A binder for this site on a putative bacterial Fis-like DNA-binding protein must cope with mixed chemistry. Amide side chains, charges of both signs and a few hydrophobic residues lie close together on helices and loops, and polar groups that give up water on binding need new partners. The binder is an antibody Fv, numbered sequentially along each chain. Nothing here is measured in a laboratory: all structures and outcomes are computed.

Target: MSKKDIEKCVRASVEAYFNDLQGEKPHSLHDMFIHAAEKPLLEVVMQHAGQNQSLAAQWLGINRNTLRKKLLEHQLINPTSF

Starting design: VH: QVQLQESGAELVRPGASVKLSCKASGYTSTNYLMNWVKQRPGQGLEWIGNIESEDDFTNYNQKFKDKATLTVDKSSNTAYIQLSSPTSEDSAVYYCTRQEGAVTYWGQGTTLTVSA VL: DIQLTQSPALMSASPGEKVTMTCSASSSVQTVYWYQQKPRSSPKPWIYLTSKLASGVPARFSGSGSGTSYSLTISSMEAEDAATYYCQQSTLAPWTFGGGTKLELK

The predicted pose of the binder on its target:
Amino acid sequence: MSKKDIEKCVRASVEAYFNDLQGEKPHSLHDMFIHAAEKPLLEVVMQHAGQNQSLAAQWLGINRNTLRKKLLEHQLINPTSF
Amino acid sequence: QVQLQESGAELVRPGASVKLSCKASGYTSTNYLMNWVKQRPGQGLEWIGNIESEDDFTNYNQKFKDKATLTVDKSSNTAYIQLSSPTSEDSAVYYCTRQEGAVTYWGQGTTLTVSA
Amino acid sequence: DIQLTQSPALMSASPGEKVTMTCSASSSVQTVYWYQQKPRSSPKPWIYLTSKLASGVPARFSGSGSGTSYSLTISSMEAEDAATYYCQQSTLAPWTFGGGTKLELK
């Protein structure tokens, strides 16, 4: 996926968000967008990494413990994993 | 080419702990996820758990957490499953499987027989 | 736990027939994997990430589905396709397998 393709997707998604507000005020947009974009990123990377968290973290360029926190936040793993 | 070579068939007495091994060969990353799967005739395939080679992080199926202990020796590319206090219910073929990306590779299986 | 129910448990097909078998999940899964197993052999990766064919798998095989409903299809049965096929999910631990579909040559 090229950088221009990502930019187009993000722009279209944010524009759709504003178009769907129907008089509501936007709030928490940064967190809302980051969580909305982050979940599918983590889902796809984890699938290609065969659920190996250390490998997925390496590909994402983040600390393995940080990835685990994000996976728990998105309910992509169970909290009782050892 | 990833290849998984499992240890040979085992015949054990009830209660005698047993350790099965699974050695990887070929050009593979040292960062892998090794799964163990149990197969008995008529009962299909059961996931026992897995272990990450990088930091030994484990996930166990609750059904097996008091039965199985998973370890890895990263320097020898070998994963192990130790079965405590075997009973006849533990007689099965045990497979190791390795996640290389999204693709799963299977060992040839180790037949464990727990004598009466 | 996410239960996978495969249907049918047993089926027969003549050479050239289209074969479809299903894998139903008790709750939504992100993707499924399919394995082929022949007698006295270990399971082989067959389809991964719902629809991608593993190395060496003939193009007559396809996988599809989403959510709770997935299928494996053989466009034209060949004698070598007689085997047991298992589906698997790894969306949420414990990872689970379906009970298998045994496909026999008629």
């Amino acid at each position: 996926m090229s950088k221009k393709d990502i930019e187009k997707c993000v722009r279209a998604s944010v524009e759709a968000y504003f178009n769907d507000l129907q008089g509501e005020k936007p709030h928490s947009l940064h967190d809302m967008f980051i969580h909305a974009a982050e979940k599918p990123l983590l889902e796809v990377v984890m699938q290609h990494a065969g659920q190996n968290q250390s490998l997925a973290a390496q590909w994402l360029g983040i600390n393995r413990n940080t990835l685990r926190k994000k996976l728990l936040e998105h309910q992509l793993i169970n909290p009782t994993s050892f | 080419q990833v290849q998984l070579q499992e240890s040979g068939a085992e015949l054990v007495r009830p209660g005698a702990s047993v350790k099965l091994s699974c050695k990887a060969s070929g050009y593979t990353s040292t960062n892998y996820l090794m799964n163990w799967v149990k197969q008995r005739p008529g009962q299909g395939l059961e996931w026992i758990g897995n272990i990450e080679s990088e930091d030994d992080f484990t996930n166990y199926n609750q059904k097996f957490k008091d039965k199985a202990t998973l370890t890895v020796d990263k320097s020898s590319n070998t994963a192990y499953i130790q079965l405590s206090s075997p009973t006849s219910e533990d007689s099965a073929v045990y497979y190791c499987t390795r996640q290389e990306g999204a693709v799963t590779y299977w060992g040839q299986g180790t037949t464990l027989t727990v004598s009466a | 736990d996410i239960q996978l129910t495969q249907s049918p448990a047993l089926m027969s097909a003549s050479p050239g027939e289209k074969v479809t078998m299903t894998c139903s999940a008790s709750s939504s899964v992100q993707t499924v994997y399919w394995y082929q197993q022949k007698p006295r052999s270990s399971p082989k990766p067959w389809i991964y990430l719902t629809s991608k064919l593993a190395s060496g798998v003939p193009a007559r095989f396809s996988g599809s589905g989403s959510g709770t409903s997935y299928s494996l299809t053989i466009s034209s049965m060949e004698a070598e396709d007689a085997a047991t096929y298992y589906c698997q999910q790894s969306t949420l631990a414990p990872w689970t397998f379906g009970g298998g579909t045994k496909l026999e040559l008629k």

In the starting model, the heavy-chain loops cover target His48 to Leu55 and reach target Arg64 and Arg68. The light-chain loops meet target Glu43, Gln47, His48, Gln51, Ile77 and Asn78. Each mutant is made from, and compared with, the best design so far, called the reference.

## Mutant 1

Heavy-chain Glu54 to Thr and Asp55 to Gln bring a large predicted loss in complex formation. In the reference, these CDR-H2 residues respectively rest against target Ser54 and form a salt bridge with target Arg64. The mutant has no reliable pose. Neutral Gln cannot preserve the charge pair, a plausible cause, although the changes are not separated.

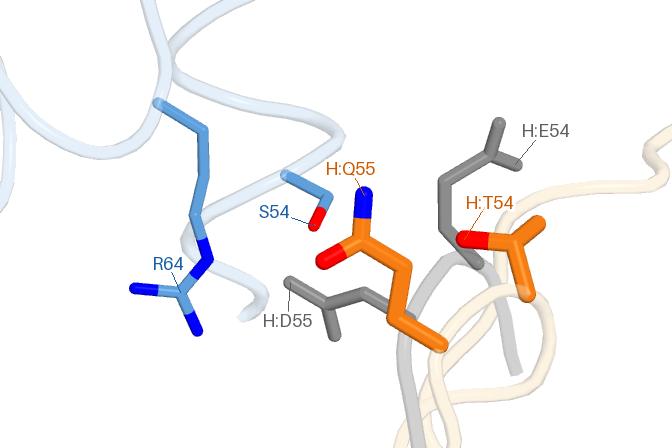
Heavy-chain Glu54 to Thr and Asp55 to Gln, overlaid on the reference pose near target Ser54 and Arg64, with old side chains gray, new ones orange and target residues blue. Each close-up shows one of several predicted models, with close polar atoms joined by dashes; some don't hold up in repeat predictions, and the text doesn't count them.

## Mutant 2

With light-chain Leu92 to Phe and Ala93 to Leu, the binder's modelled hold on the target is stronger. In CDR-L3, position 92 still lies against target Ile77 and Asn78, and the backbone at 93 still hydrogen-bonds to Asn78. Heavy-chain Phe57 loses contact with target Arg68. The larger nonpolar side chains may cover this target loop more fully. Both changes are carried forward.

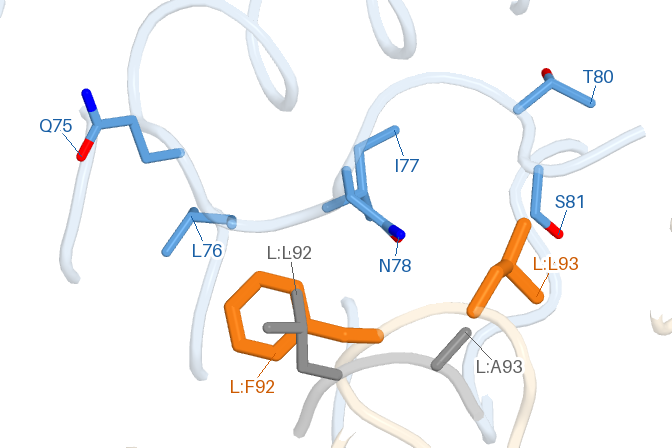
Light-chain Leu92 to Phe and Ala93 to Leu beside target Leu76, Ile77 and Asn78.

## Mutant 3

Heavy-chain Asp55 to Glu and light-chain Gln30 to Leu appear to impair predicted binding severely. Asp55 engages target Ser54 and Arg64 in the reference, while Gln30, in CDR-L1, only grazes target Glu43, Gln47 and Leu76. No dependable pose emerges. Glu keeps the charge but may overreach, or Leu may suit its largely polar neighbors poorly.

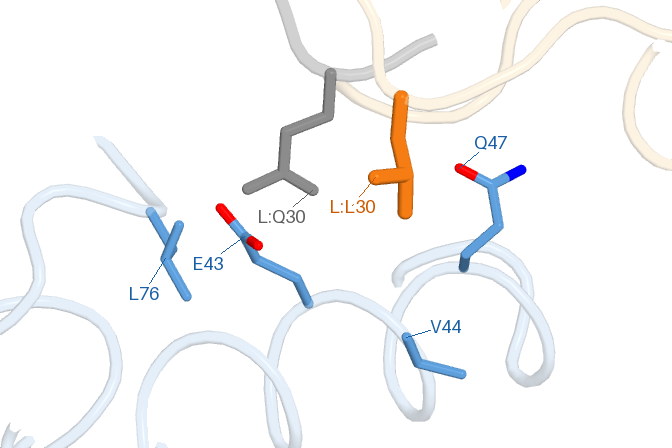
Light-chain Gln30 to Leu near target Glu43, Gln47 and Leu76.

## Mutant 4

Heavy-chain Phe57 to Pro with light-chain Gln30 to Ile is predicted to fall far below the reference. Phe57 lies against target Arg64, where an aromatic ring suits the flat, charged guanidinium group. Pro removes that ring and constrains CDR-H2, while Ile puts a branched hydrocarbon near target Glu43 and Gln47. Either could explain why the complex cannot be modelled with confidence.

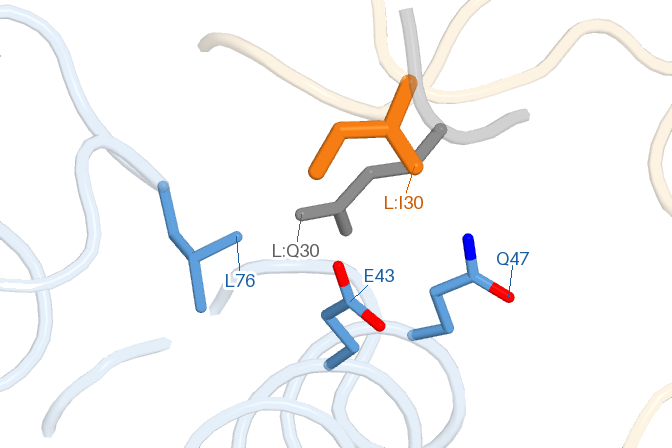
Light-chain Gln30 to Ile near target Glu43, Gln47 and Leu76.

## Mutant 5

For heavy-chain Asn59 to Ala with light-chain Gln30 to Ser and Thr91 to Ser, the computed effect on binding is favorable. Ser30 sits against target Glu43 and Gln47 and makes a backbone hydrogen bond to Gln47. Light-chain Thr31 gains contact with Gln47, and light-chain Phe92 with target Leu76. Ser91 remains peripheral, Ala59 gives up a faint contact with target Thr80, and heavy-chain Glu52 loses contact with target Asn52 and Gln53. Smaller side chains may let the light chain settle closer. All three changes enter the reference.

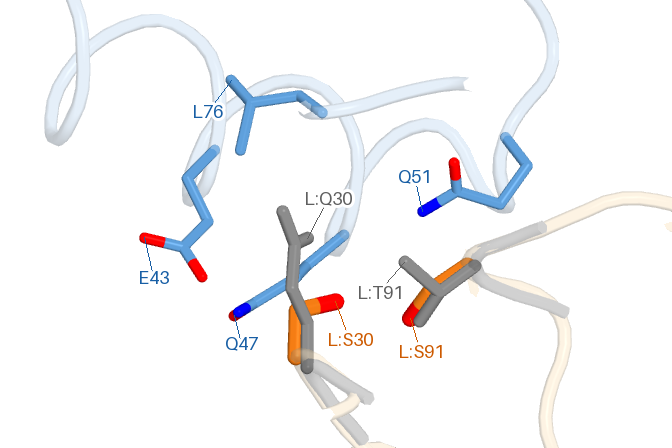
Light-chain Gln30 to Ser and Thr91 to Ser with target Glu43, Gln47, Gln51 and Leu76.

## Mutant 6

When heavy-chain Phe57 is changed to Asp and Gly101 to Leu, predicted recognition deteriorates sharply. The model finds no convincing pose. Asp could in principle pair with target Arg64, but it removes the ring and adds charge to an already acidic loop. Gly101, in CDR-H3, skims target His48, Ala49, Gly50 and Leu55, where Leu may lack room.

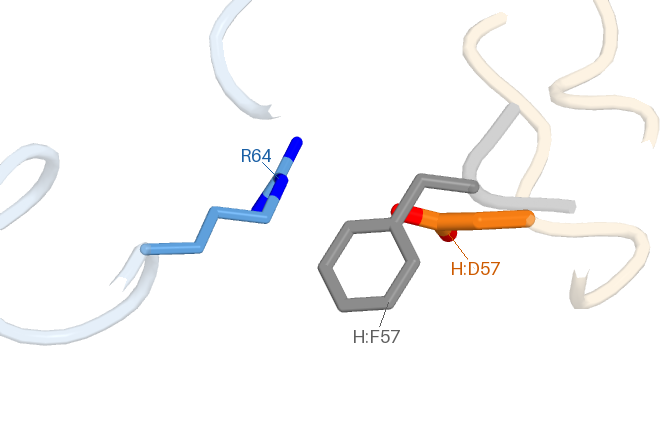
Heavy-chain Phe57 to Asp, overlaid on the reference pose beside target Arg64.

## Mutant 7

Heavy-chain Asp55 to Ser and light-chain Leu49 to Ile produce a large loss in modelled complex formation. The pose becomes uncertain. Ser cannot replace the salt bridge to target Arg64, and Ile, branching nearer the backbone, may not reproduce the fit of CDR-L2 Leu49 against target Gln47 and His48.

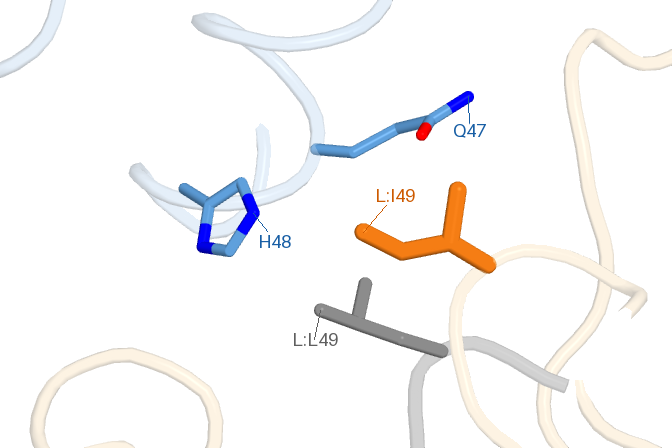
Light-chain Leu49 to Ile beside target Gln47 and His48.

## Mutant 8

With light-chain Ser91 to Thr and Phe92 to Leu, the predicted hold is weaker. Both restore starting residues. Leu92 still meets target Ile77 and Asn78 but misses Leu76, while position 91 stays marginal. A new contact between heavy-chain Lys65 and target Phe82 does not compensate. This suggests that the broader Phe ring is useful, though Thr91 may share responsibility.

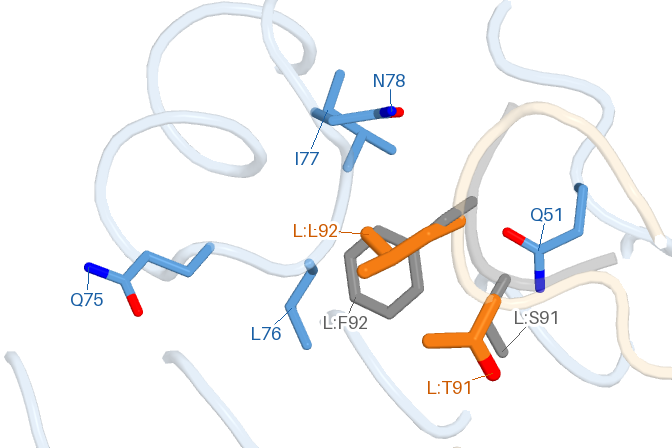
Light-chain Ser91 to Thr and Phe92 to Leu near target Gln51, Leu76, Ile77 and Asn78.

## Mutant 9

Heavy-chain Glu52 to Asp and light-chain Phe92 to Tyr appear to weaken computed binding greatly. Asp52, in CDR-H2, keeps the salt bridge to target Arg64 and hydrogen-bonds to target Ser54. Tyr92 retains target Leu76 and Ile77, loses Asn78 and hydrogen-bonds to the backbone of Gln75. These contacts do not explain so large a drop.

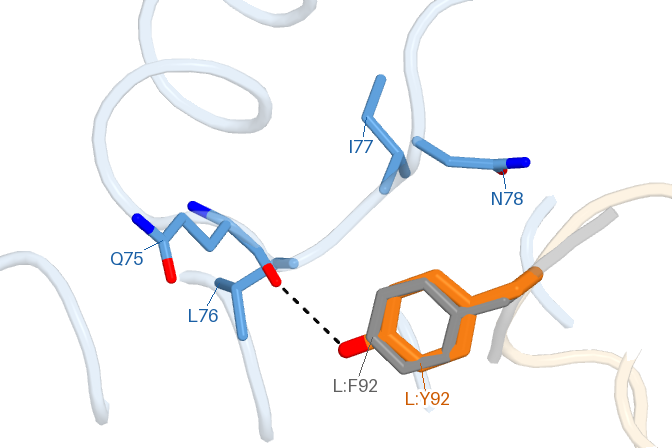
Light-chain Phe92 to Tyr beside target Gln75, Leu76, Ile77 and Asn78.

## Mutant 10

Light-chain Phe92 to Pro with Leu93 to Phe underperforms the reference by a wide predicted margin. No trustworthy pose remains. Pro removes the ring covering target Leu76 to Asn78 and may distort the adjacent backbone, which hydrogen-bonds to Asn78. The bulk of Phe93 could also interfere.

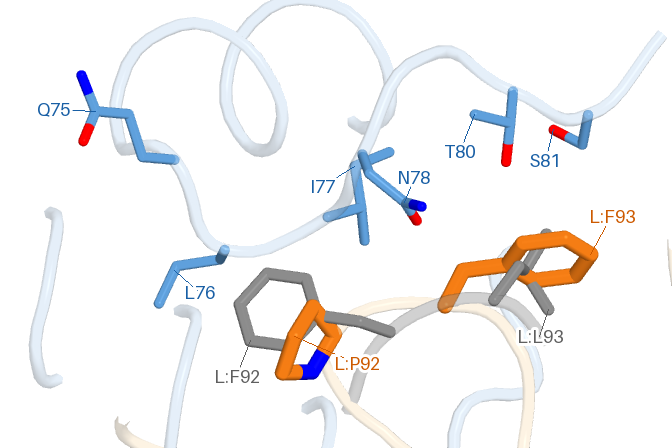
Light-chain Phe92 to Pro and Leu93 to Phe, overlaid on the reference pose near target Leu76, Ile77, Asn78 and Thr80.

## Mutant 11

For heavy-chain Glu54 to Leu and Gln99 to Arg, the predicted effect on binding is favorable. Leu54 keeps the contact with target Ser54, so an acid seems unnecessary there. In CDR-H3, Gln99 only brushes target Gly50, whereas Arg99 rests on it and hydrogen-bonds to its backbone. A long hydrogen-bond donor suits an exposed backbone carbonyl, but its contribution is not isolated. Both changes are carried forward.

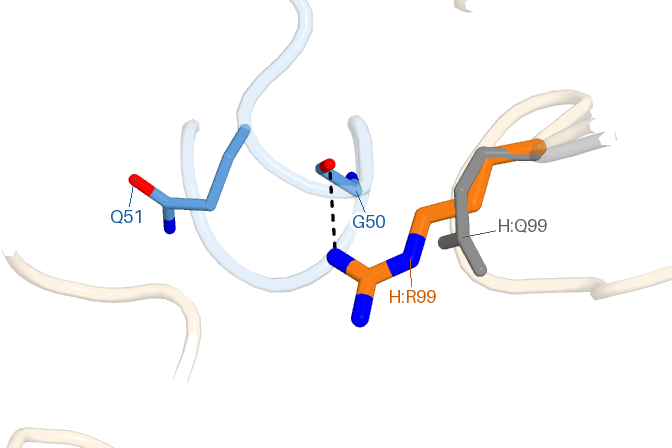
Heavy-chain Gln99 to Arg beside target Gly50 and Gln51.

## Mutant 12

When heavy-chain Phe57 is changed to His and light-chain Ser90 to Ala, modelled recognition deteriorates. His57 still meets target Arg64, and Ala90, like Ser, scarcely reaches target Gln51. Heavy-chain Gly101 gains a backbone hydrogen bond with target Gly50, but light-chain Ser30 loses its bond to target Gln47. That loss, or the smaller, more polar ring against Arg64, may account for the decline.

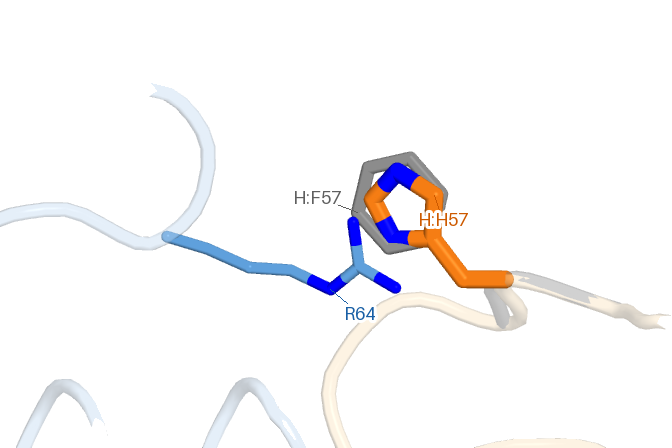
Heavy-chain Phe57 to His against target Arg64.

## Mutant 13

Heavy-chain Ala102 to Thr and light-chain Ser90 to Leu bring a predicted loss in complex formation. Thr102 still touches target His48 but lacks the backbone-to-backbone hydrogen bond that Ala makes from CDR-H3. Leu90 gains firmer contact with target Gln51. However, heavy-chain Arg99 fits less closely against target Gly50, light-chain Leu49 leaves His48, and light-chain Ser30 loses its bond to target Gln47. The added bulk may push these surfaces apart.

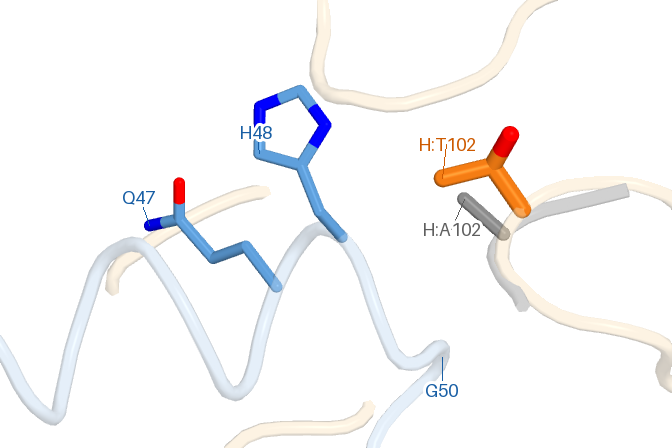
Heavy-chain Ala102 to Thr near target Gln47, His48 and Gly50.

## Mutant 14

With heavy-chain Asn31 to Asp and light-chain Phe92 to Ser, the computed hold is much weaker. The binder cannot be placed reliably. Asn31, in CDR-H1, hydrogen-bonds to target Asn52 and Gln58 and lies against Leu55; Asp has a similar shape but lacks the amide donor. Ser92 offers little surface to target Leu76 and Ile77. Either loss could be decisive.

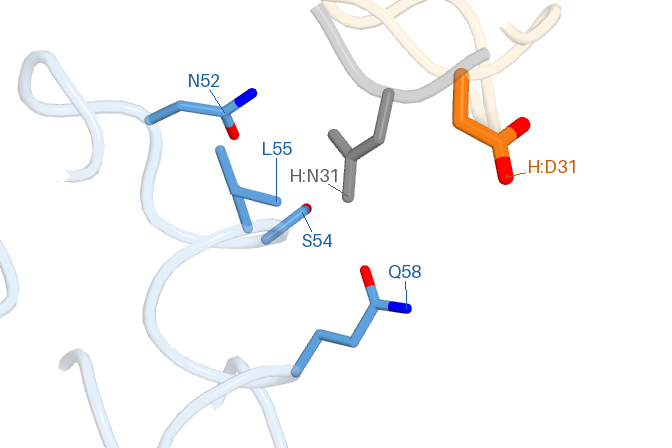
Heavy-chain Asn31 to Asp, overlaid on the reference pose near target Asn52, Leu55 and Gln58.

## Mutant 15

Heavy-chain Leu33 to Val and Glu52 to Gln appear to impair predicted binding heavily. The pose is again unresolved. In the reference, Glu52 hydrogen-bonds to the side chain and backbone of target Ser54 and pairs with target Arg64. Gln removes the charge from this network, while the shorter Val may not reach target Asn52 as Leu33 does from CDR-H1.

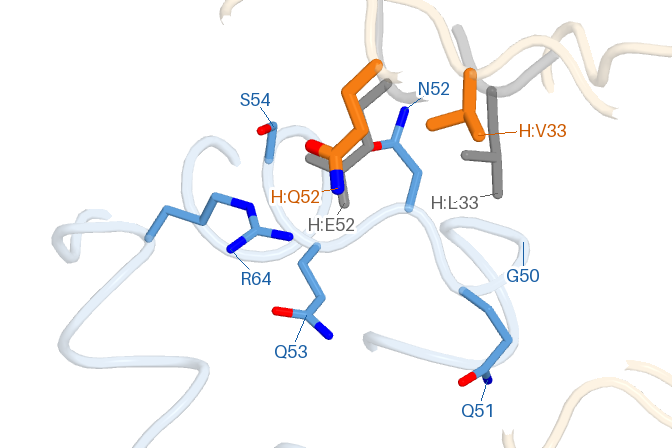
Heavy-chain Leu33 to Val and Glu52 to Gln, overlaid on the reference pose near target Asn52, Ser54 and Arg64.

## Mutant 16

Heavy-chain Glu52 to Leu with Gly101 to Val stands far below the reference in predicted binding. The pose shifts. Leu52 lies against target Ser54 and Leu55 without the former hydrogen bonds or salt bridge, and Val101 has no stable target contact. Heavy-chain Asn31 loses target Asn52 and Leu55, and heavy-chain Leu54 loses Ser54. New contacts from heavy-chain Leu33 and Asn50 do not compensate. The Glu52 network may help fix the binder's orientation, although Val101 could also displace it.

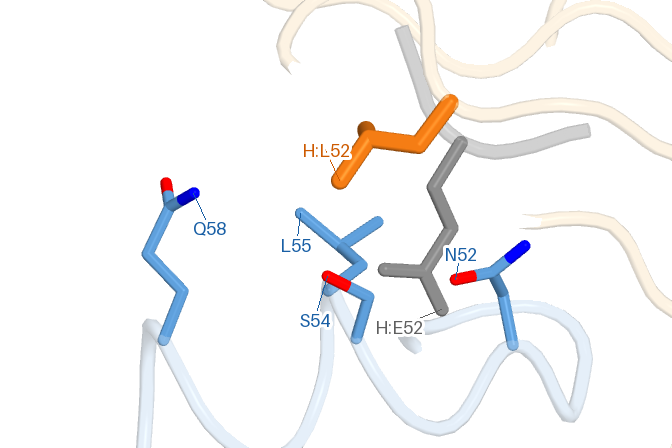
Heavy-chain Glu52 to Leu, with the reference overlaid on the new pose, near target Asn52, Ser54, Leu55 and Gln58.

## Final design

Mutant 11 is the best design overall. It combines heavy-chain Leu54, Ala59 and Arg99 with light-chain Ser30, Ser91, Phe92 and Leu93. Its predicted binding is far better than that of the starting design, with moderate confidence in the interface.

Final sequence: VH: QVQLQESGAELVRPGASVKLSCKASGYTSTNYLMNWVKQRPGQGLEWIGNIESLDDFTAYNQKFKDKATLTVDKSSNTAYIQLSSPTSEDSAVYYCTRREGAVTYWGQGTTLTVSA VL: DIQLTQSPALMSASPGEKVTMTCSASSSVSTVYWYQQKPRSSPKPWIYLTSKLASGVPARFSGSGSGTSYSLTISSMEAEDAATYYCQQSSFLPWTFGGGTKLELK

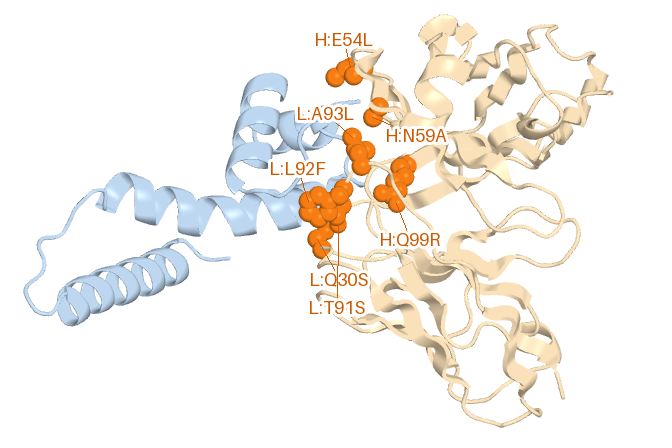
The final complex, with the target pale blue, the binder pale orange and side chains that differ from the start as orange spheres.

## What the target asks of a binder

Because all changes come in combinations, preferences at single positions are inferences. Around target Ser54 and Arg64, the predictions favor heavy-chain Glu52 for hydrogen bonds and a salt bridge, Asp55 as a short acid that ends up bonded to Ser54, and Phe57 as a ring against the arginine. Heavy-chain position 54 accepts a nonpolar Leu.

From target Gln47 to Gln58, they favor a close fit with backbone hydrogen bonds, supported by small residues at light-chain 30 and heavy-chain 101 and 102, and a long donor at heavy-chain 99. Heavy-chain Asn31 supplies an amide, while heavy-chain Leu33 and light-chain Leu49 and Trp95 supply nonpolar surface. From target Leu76 to Phe82, they favor large hydrophobic side chains, light-chain Phe92 and Leu93, with the backbone bond to Asn78 intact.

The predictions argue against proline at heavy-chain 57 or light-chain 92, added bulk at heavy-chain 101 and 102, and branched hydrophobic residues at light-chain 30. Even conservative replacements of heavy-chain Glu52, Asp55 or light-chain Phe92 occur only in mutants predicted to bind less well.